Substitutions in a nanobody against a Hyphomicrobium regulatory protein

The target was a regulatory protein from Hyphomicrobium, possibly a single domain of it: MALVLVAFAAVLPAVAGERSTDVELIMVDDPACRFCQKWNEAVGKGYAKSPEGAAAPLKRVPRGAPELQGLAPVIYTPTFIVMDGGGEVGRISGYSGPSYFYSDLRDILARAGHLRGS

The starting binder was this nanobody, numbered sequentially along the chain: QVQLAETGGGLVQPGGARTLSCAASESVSTFEAVGWYRQAPGKPRELVAEILRNGGTNYGDSLKGRFTISRDNAANTVNLQMNNLAPEDTALYYCNAMVSRRNVTYTYWGQGTQVTVSS

Computed backbone of the complex, before any changes:
Amino acid sequence: MALVLVAFAAVLPAVAGERSTDVELIMVDDPACRFCQKWNEAVGKGYAKSPEGAAAPLKRVPRGAPELQGLAPVIYTPTFIVMDGGGEVGRISGYSGPSYFYSDLRDILARAGHLRGS
Amino acid sequence: QVQLAETGGGLVQPGGARTLSCAASESVSTFEAVGWYRQAPGKPRELVAEILRNGGTNYGDSLKGRFTISRDNAANTVNLQMNNLAPEDTALYYCNAMVSRRNVTYTYWGQGTQVTVSS
């Protein structure tokens, strides 16, 4: 068993707990939403293994979740919001298939400097 | 690639006023939204005020009408007038711009300007 959890932080024997990544992909999800189901089937199973998934780990939240407080209103499900250090850097409203999803997400991540095995 | 620069932060006494200004490298009239967010230590970043492309405005719930946002297209700035400041308004204030293409929105941030309301 490796002590991996302590090594990623920049400093630290005095660790105040685990460090989450600064970058995440929030999926505003609804189990009854057909396009959310389509994303789950086409993308969701493989997302964590993708370069985009490594750069921006997925976090699923329902409408009205505390994670969405202070962000622009979410109108559609699914909506995908890229967060970087507590600030949104881009979002994709809706789902139009895996090619558009990955192309758009790659562009957001690249503009934010987070697409390279960071 | 949109660059945003904030000015006007600093130390202010309770009850005081301050104007923040955000200069943009692109025309502020073309943004889907442009405005101000703030973040106090240990708290999430929250909306203060924004102006939408259609001219509509939105304000954060906690401001109680003390803040006014305006857009100056000639100066290419977005300004936040803050009145009756209180210690709870102490935060790092960020200019923010949203540019939409299709169903994708790109969000840009300034470096932030600190407003500190001393008690």

All structures and binding outcomes here are computed predictions, and none was measured.

The first candidate carried N58R, in CDR2, and its complex with the target was predicted to be more stable. N58 had made no consistent contact. The arginine hydrogen-bonded to the backbone of target L71 and rested against target P73, probably because its long side chain could deliver a hydrogen-bond donor to a loop that asparagine could not reach. This became the current lead.

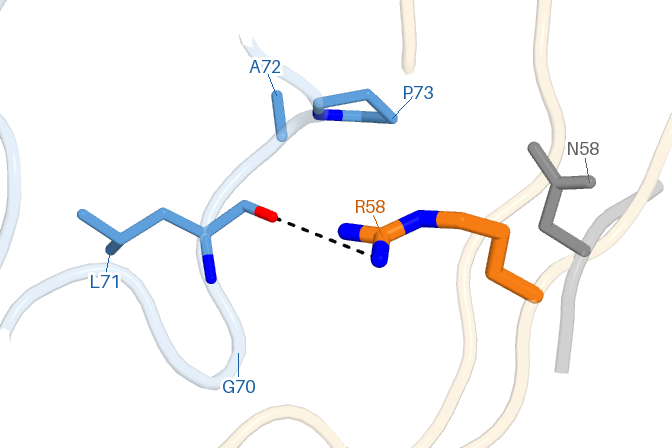
N58R beside target G70, L71, A72 and P73, with the old side chain in gray, the new one in orange and the target's residues in blue. Each close-up shows one of several predicted models, with close polar atoms joined by dashes; the text counts only contacts that most of the models share.

N103Y and Y106D, made together in CDR3, left the predicted hold on the target looser. Y103 kept the main-chain pairing with target S93 but lacked the asparagine's additional hydrogen bond and packing there. Y106 had hydrogen-bonded to target D107 and lain against D107, I108 and R111 of that helix, whereas the aspartate engaged only R111, forming a salt bridge. Binder R58 also lost its bond to target L71. Neither substitution could be blamed separately, and both were dropped.

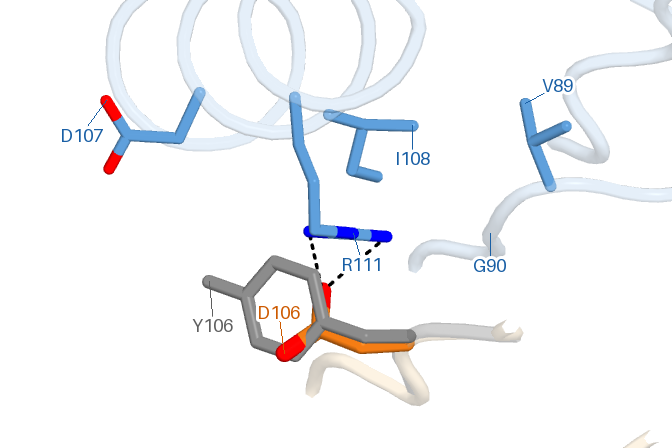
Y106D with target V89, G90, D107, I108 and R111.

Y106Q on its own appeared neutral for predicted binding. The glutamine gave up target D107 but still packed against target I108 and R111, and it hydrogen-bonded to R111. That arginine also gained a bond to the backbone of binder T107, while its bond to binder Y108 gave way to packing. The exchanges seemed to balance, suggesting that position 106 did not require a ring. The current lead was retained.

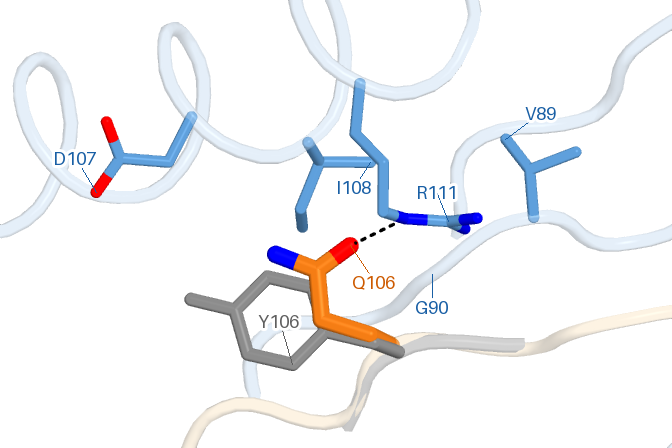
Y106Q with target V89, G90, D107, I108 and R111.

When R58V was applied, the modelled interaction weakened. Valine kept neither the hydrogen bond to target L71 nor the contact with target P73. A short side chain with no donor presumably had no way to engage this loop, so R58 stayed.

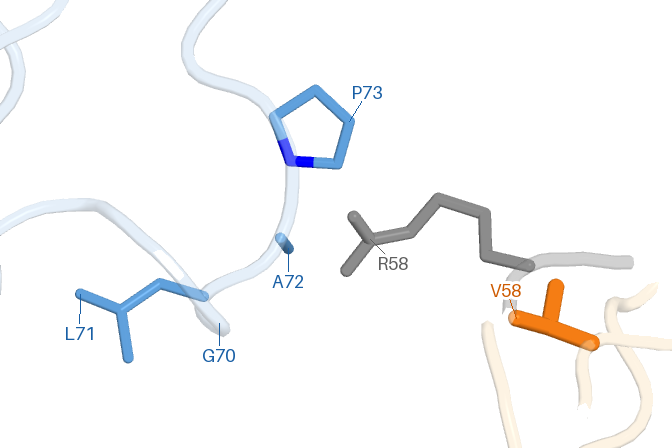
R58V with target G70, L71, A72 and P73.

With T105I, in CDR3, predicted binding fell sharply. Both residues made a main-chain hydrogen bond with R91 on the target's strand, and isoleucine added packing against it, while binder N103 stopped packing against target S93. These modest changes did not account for so large a loss, though a bigger, nonpolar side chain may have sat poorly in the strand pairing. The substitution was discarded.

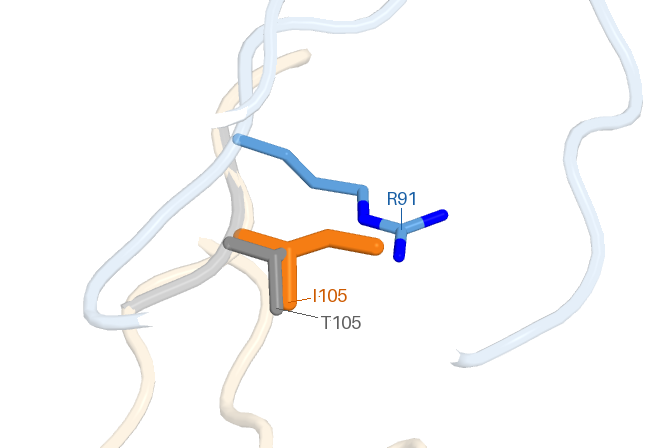
T105I with target R91.

Once the binder acquired T107L, further along CDR3, the complex was predicted to be less stable. Leucine reproduced the threonine's packing against target E88 and V89 and its main-chain bond with V89. The losses lay elsewhere, as binder R58 let go of target L71 and framework W109 came away from target G87. The extra bulk may have disturbed how the binder sat, and the current lead was kept.

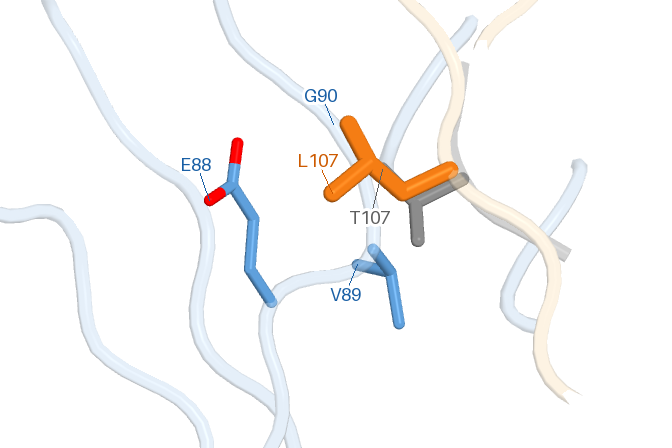
T107L with target E88, V89 and G90.

R58H loosened the binder's computed grip relative to the current lead. Histidine still touched target P73 but made no hydrogen bond to the backbone of target L71. Together with the valine result, this suggested that the arginine's value lay in reaching the backbone, and that contact with the proline was not enough. R58 again stayed.

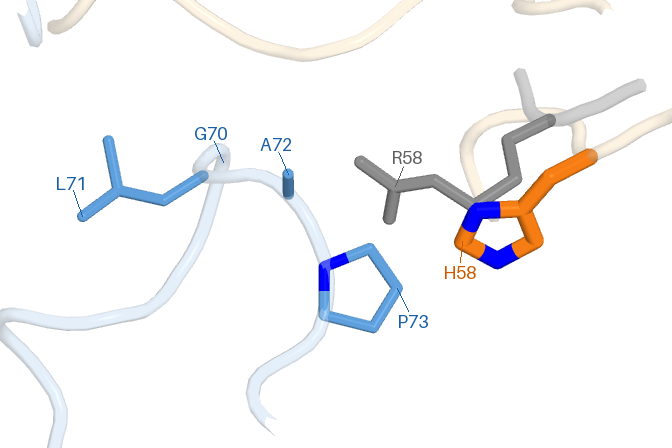
R58H with target G70, L71, A72 and P73.

The CDR3 pair Y106I and Y108V appeared to compromise predicted binding severely. The pose shifted, and I106 lay against target I92 and D104 in place of the tyrosine's partners, target D107, I108 and R111. V108 packed against R111 without the hydrogen bond Y108 had made. The binder's N-terminus picked up contacts, but its R58 lost the bond to target L71. Two branched aliphatic residues may have suited this charged helix poorly, although their effects could not be separated. Neither was kept.

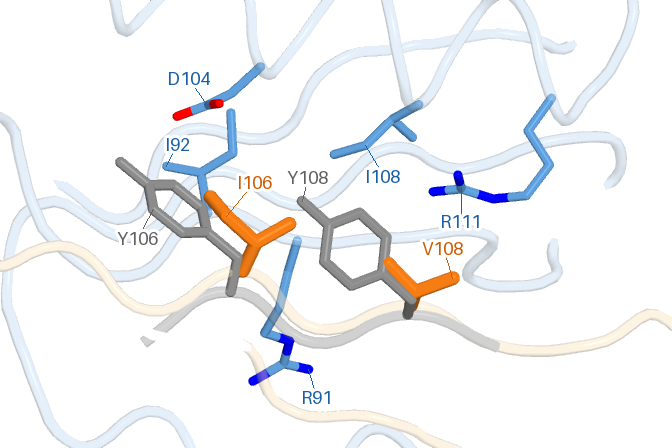
Y106I and Y108V, with the old binder laid onto the new pose, beside target R91, I92, D104, I108 and R111.

With Y108G applied, the predicted strength of the interaction was essentially unchanged. The tyrosine's hydrogen bond to target R111 disappeared, and glycine offered nothing in its place. That bond evidently contributed little, as can happen where water competes for polar groups. The current lead remained.

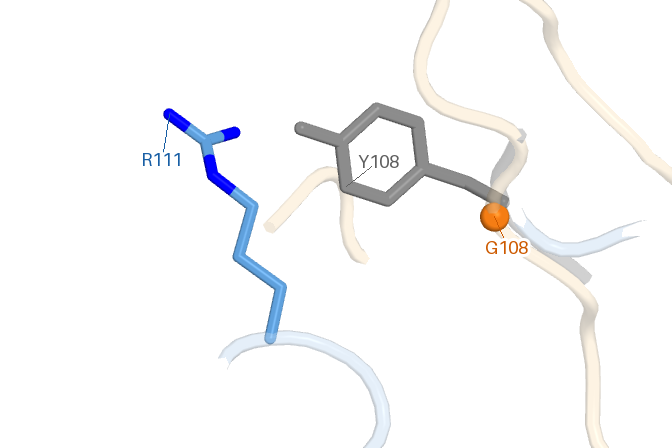
Y108G with target R111.

Predicted binding also stayed put with R101L, in CDR3. Binder R101 had sat near target R111, a potentially repulsive pairing of positive charges, and leucine had no regular partner on the target. Removing the charge brought no clear benefit, so any repulsion was probably weak. R101 was retained.

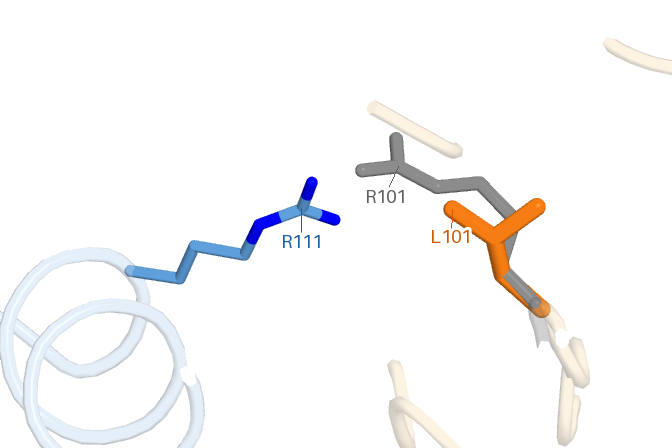
R101L with target R111.

Given M98A, near the start of CDR3, the binder was predicted to form a more stable complex. Methionine had packed against target A72, whereas alanine made no lasting contact. The contacts did not explain the gain, though the smaller residue may have relieved crowding or let CDR3 settle more comfortably. This candidate, with N58R and M98A, became the current lead.

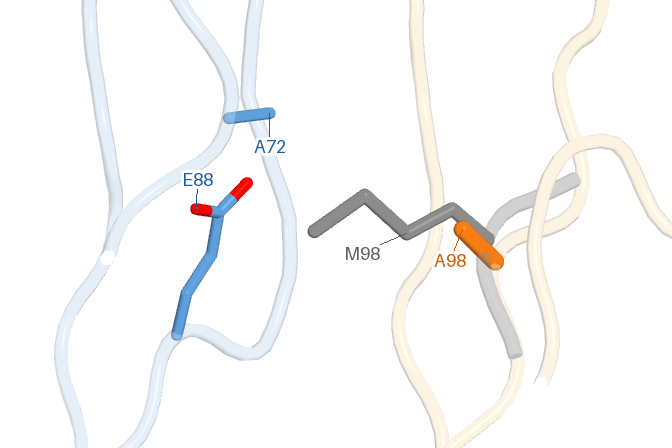
M98A with target A72 and E88.

F31L, in CDR1, together with Y106Q left the predicted hold tighter. Position 31 had no stable contact with the target before or after. Q106 again traded target D107 for a hydrogen bond to target R111 while staying against I108, and the backbone of binder T107 again bonded to R111. Framework L47 also came to rest on target G70. Since Y106Q had been neutral in an earlier background, the gain could have come from an indirect effect of F31L or from the combination, but F31L was never tested alone. Both were carried into the current lead.

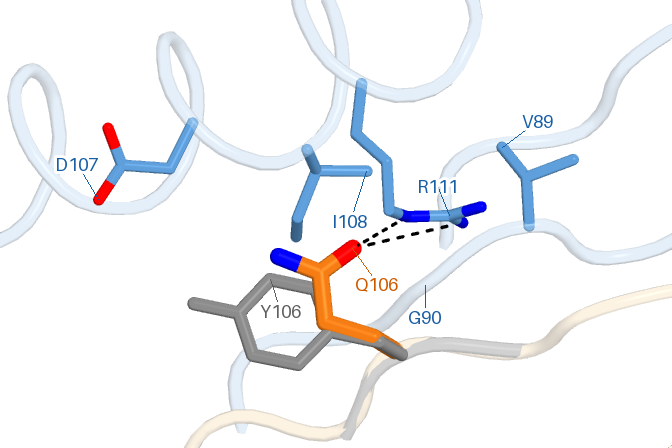
Y106Q with target V89, G90, D107, I108 and R111.

In the calculations, T107V appeared to be neutral for binding. Valine preserved the packing against target E88 and V89 and the backbone hydrogen bonds to target V89 and R111. It has nearly the shape of threonine, so this result, beside the loss with leucine, suggested that compact shape mattered more here than the hydroxyl. The current lead kept T107.

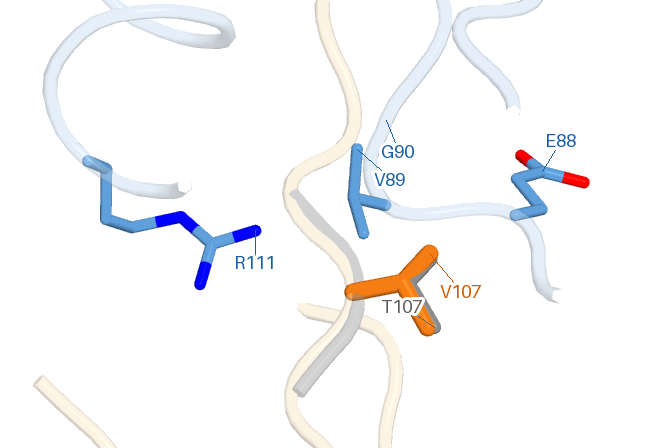
T107V with target E88, V89, G90 and R111.

When T107S and Y108A were applied together, the modelled association weakened. Serine stayed paired with target V89 but lost the packing against target E88 and the backbone bond to target R111, and alanine no longer touched R111. Binder Q106 gained a bond to target D107, while framework Y37 lost one that it made in the current lead to the backbone of target G70. The earlier tolerance of glycine at 108 cast suspicion on the serine, without isolating it. Both were dropped.

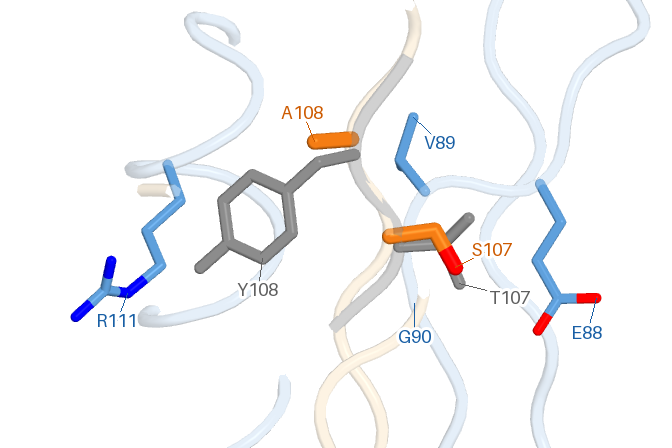
T107S and Y108A with target E88, V89, G90 and R111.

Predicted binding went down steeply with N103R and T105A. The binder adopted a different pose, in which these positions no longer paired with target S93 and R91. Instead, R103 lay against target Y100, A105 met target F35 and bonded to the main chain of target Y95, and both made backbone bonds to target S96. The new contacts apparently could not replace the original strand pairing. Responsibility could not be assigned to either substitution, and the pair was discarded.

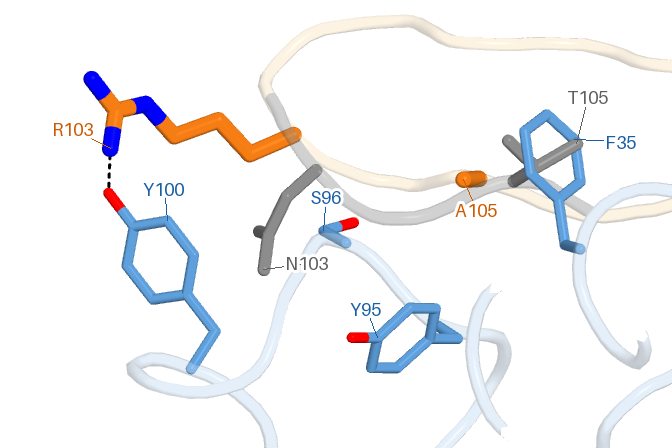
N103R and T105A, with the old binder laid onto the new pose, beside target F35, Y95, S96 and Y100.

With T105L in the binder, the complex was predicted to be far less stable. Like isoleucine, leucine kept the main-chain bond with target R91 and added packing against it. The bonds from binder Y37 to target G70 and from binder T107 to target R111 were lost. The two results suggested that larger hydrophobic residues did not suit this position, whatever local contact they added. T105 stayed.

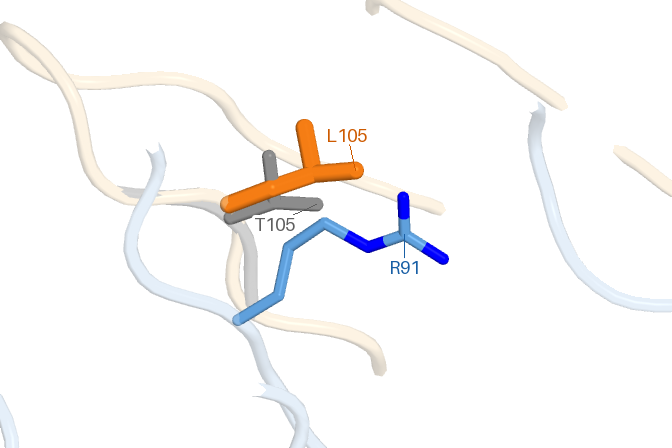
T105L with target R91.

R58Y with V104I, in CDR3, left the computed hold much looser. In the current lead, R58 hydrogen-bonded to the backbone of both target G70 and L71, while tyrosine only leaned on target P73. Binder I104 packed against target D104 and I108, just as the valine had. Binder Y37 lost its bond to G70, although L47 gained one. The loss of the arginine's bonds fitted the earlier results at 58, but a cost from the larger isoleucine could not be excluded. Neither was adopted.

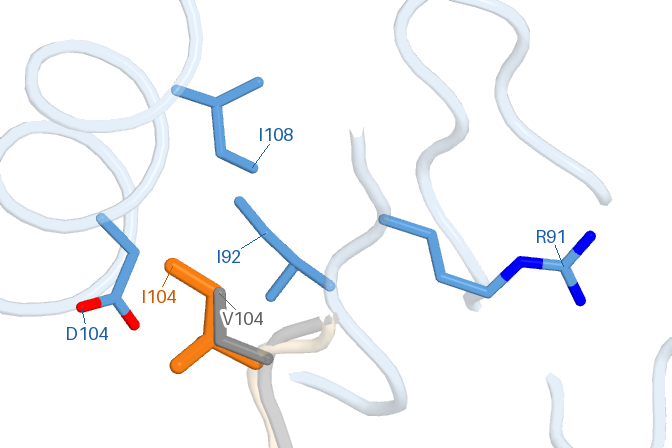
V104I with target R91, I92, D104 and I108.

R102Y, in CDR3, appeared to damage predicted binding heavily. The arginine had formed a salt bridge with D104 on the target's helix, which an uncharged tyrosine could not supply. The candidate could not be placed reliably on the target, so its contacts were unknown, but the result suggested that the charge pair helped to anchor the binder. R102 was retained.

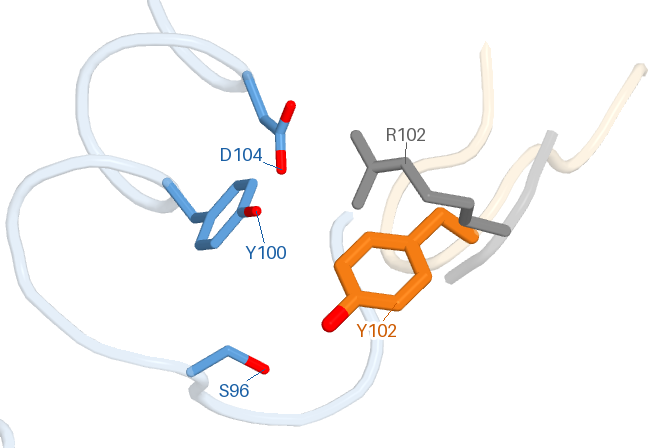
R102Y, with the variant laid onto the earlier design's pose, beside target S96, Y100 and D104.

With N103T and Y108H applied, the predicted interaction weakened greatly. Threonine kept the main-chain pairing with target S93 but, like tyrosine earlier, lacked the asparagine's additional bond and packing. Histidine stayed against target R111 and added a hydrogen bond to it, while binder Y37 lost its bond to target G70. Position 108 had tolerated glycine, which made N103T the likelier cause, though it was not isolated. The current lead was unchanged.

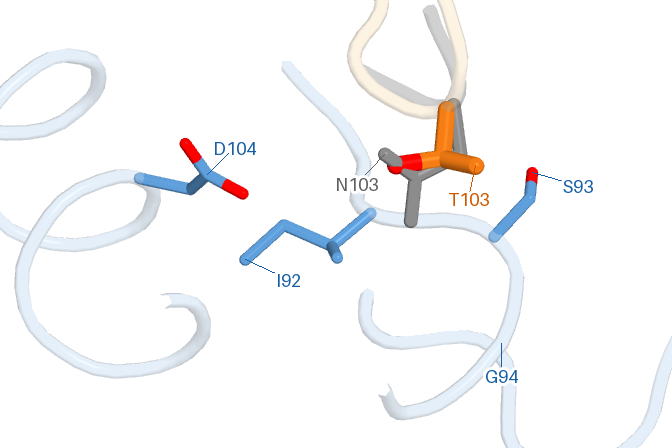
N103T with target I92, S93, G94 and D104.

The best design overall carried F31L, N58R, M98A and Y106Q. It had a confidently modelled interface and was predicted to bind far better than the starting nanobody: QVQLAETGGGLVQPGGARTLSCAASESVSTLEAVGWYRQAPGKPRELVAEILRNGGTRYGDSLKGRFTISRDNAANTVNLQMNNLAPEDTALYYCNAAVSRRNVTQTYWGQGTQVTVSS

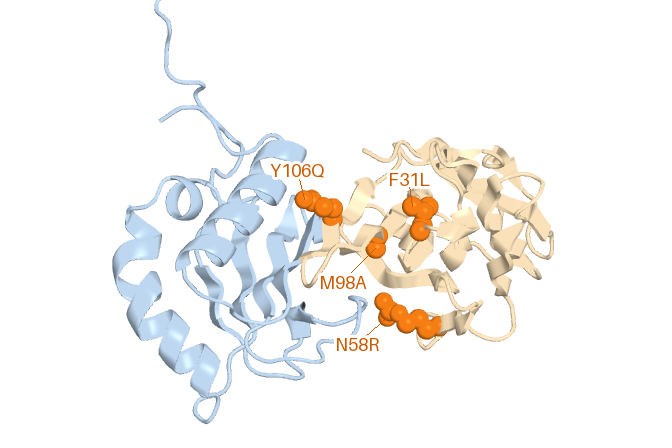
The whole final complex, with the target in pale blue, the binder in pale orange and the side chains that differ from the start as orange spheres.

The predictions favored a CDR3 that ran along the target's strand, with the main chain of binder residues 103, 105 and 107 bonded to target S93, R91 and V89, and framework W109 beside target G87 and E88. Threonine was preferred at 105, and a compact branched residue, threonine or valine, at 107. Asparagine seemed the safest choice at 103, although it was only ever replaced alongside another substitution.

Against the target's helix, the models favored a positive R102 paired with target D104, the small hydrophobic V104 against target D104 and I108, and glutamine or tyrosine at 106, able both to pack and to hydrogen-bond. At the target's G70 and L71 loop they favored R58, a long donor that reached the backbone, with framework Y37 and L47 alongside. Alanine was preferred to methionine at 98, L31 came with a gain of uncertain origin, and positions 101 and 108 each tolerated losing their original side chain. The changes to avoid, by these predictions, were replacing R58 or R102, putting larger hydrophobic residues at 105 or 107, and trading the strand pairing for contacts elsewhere.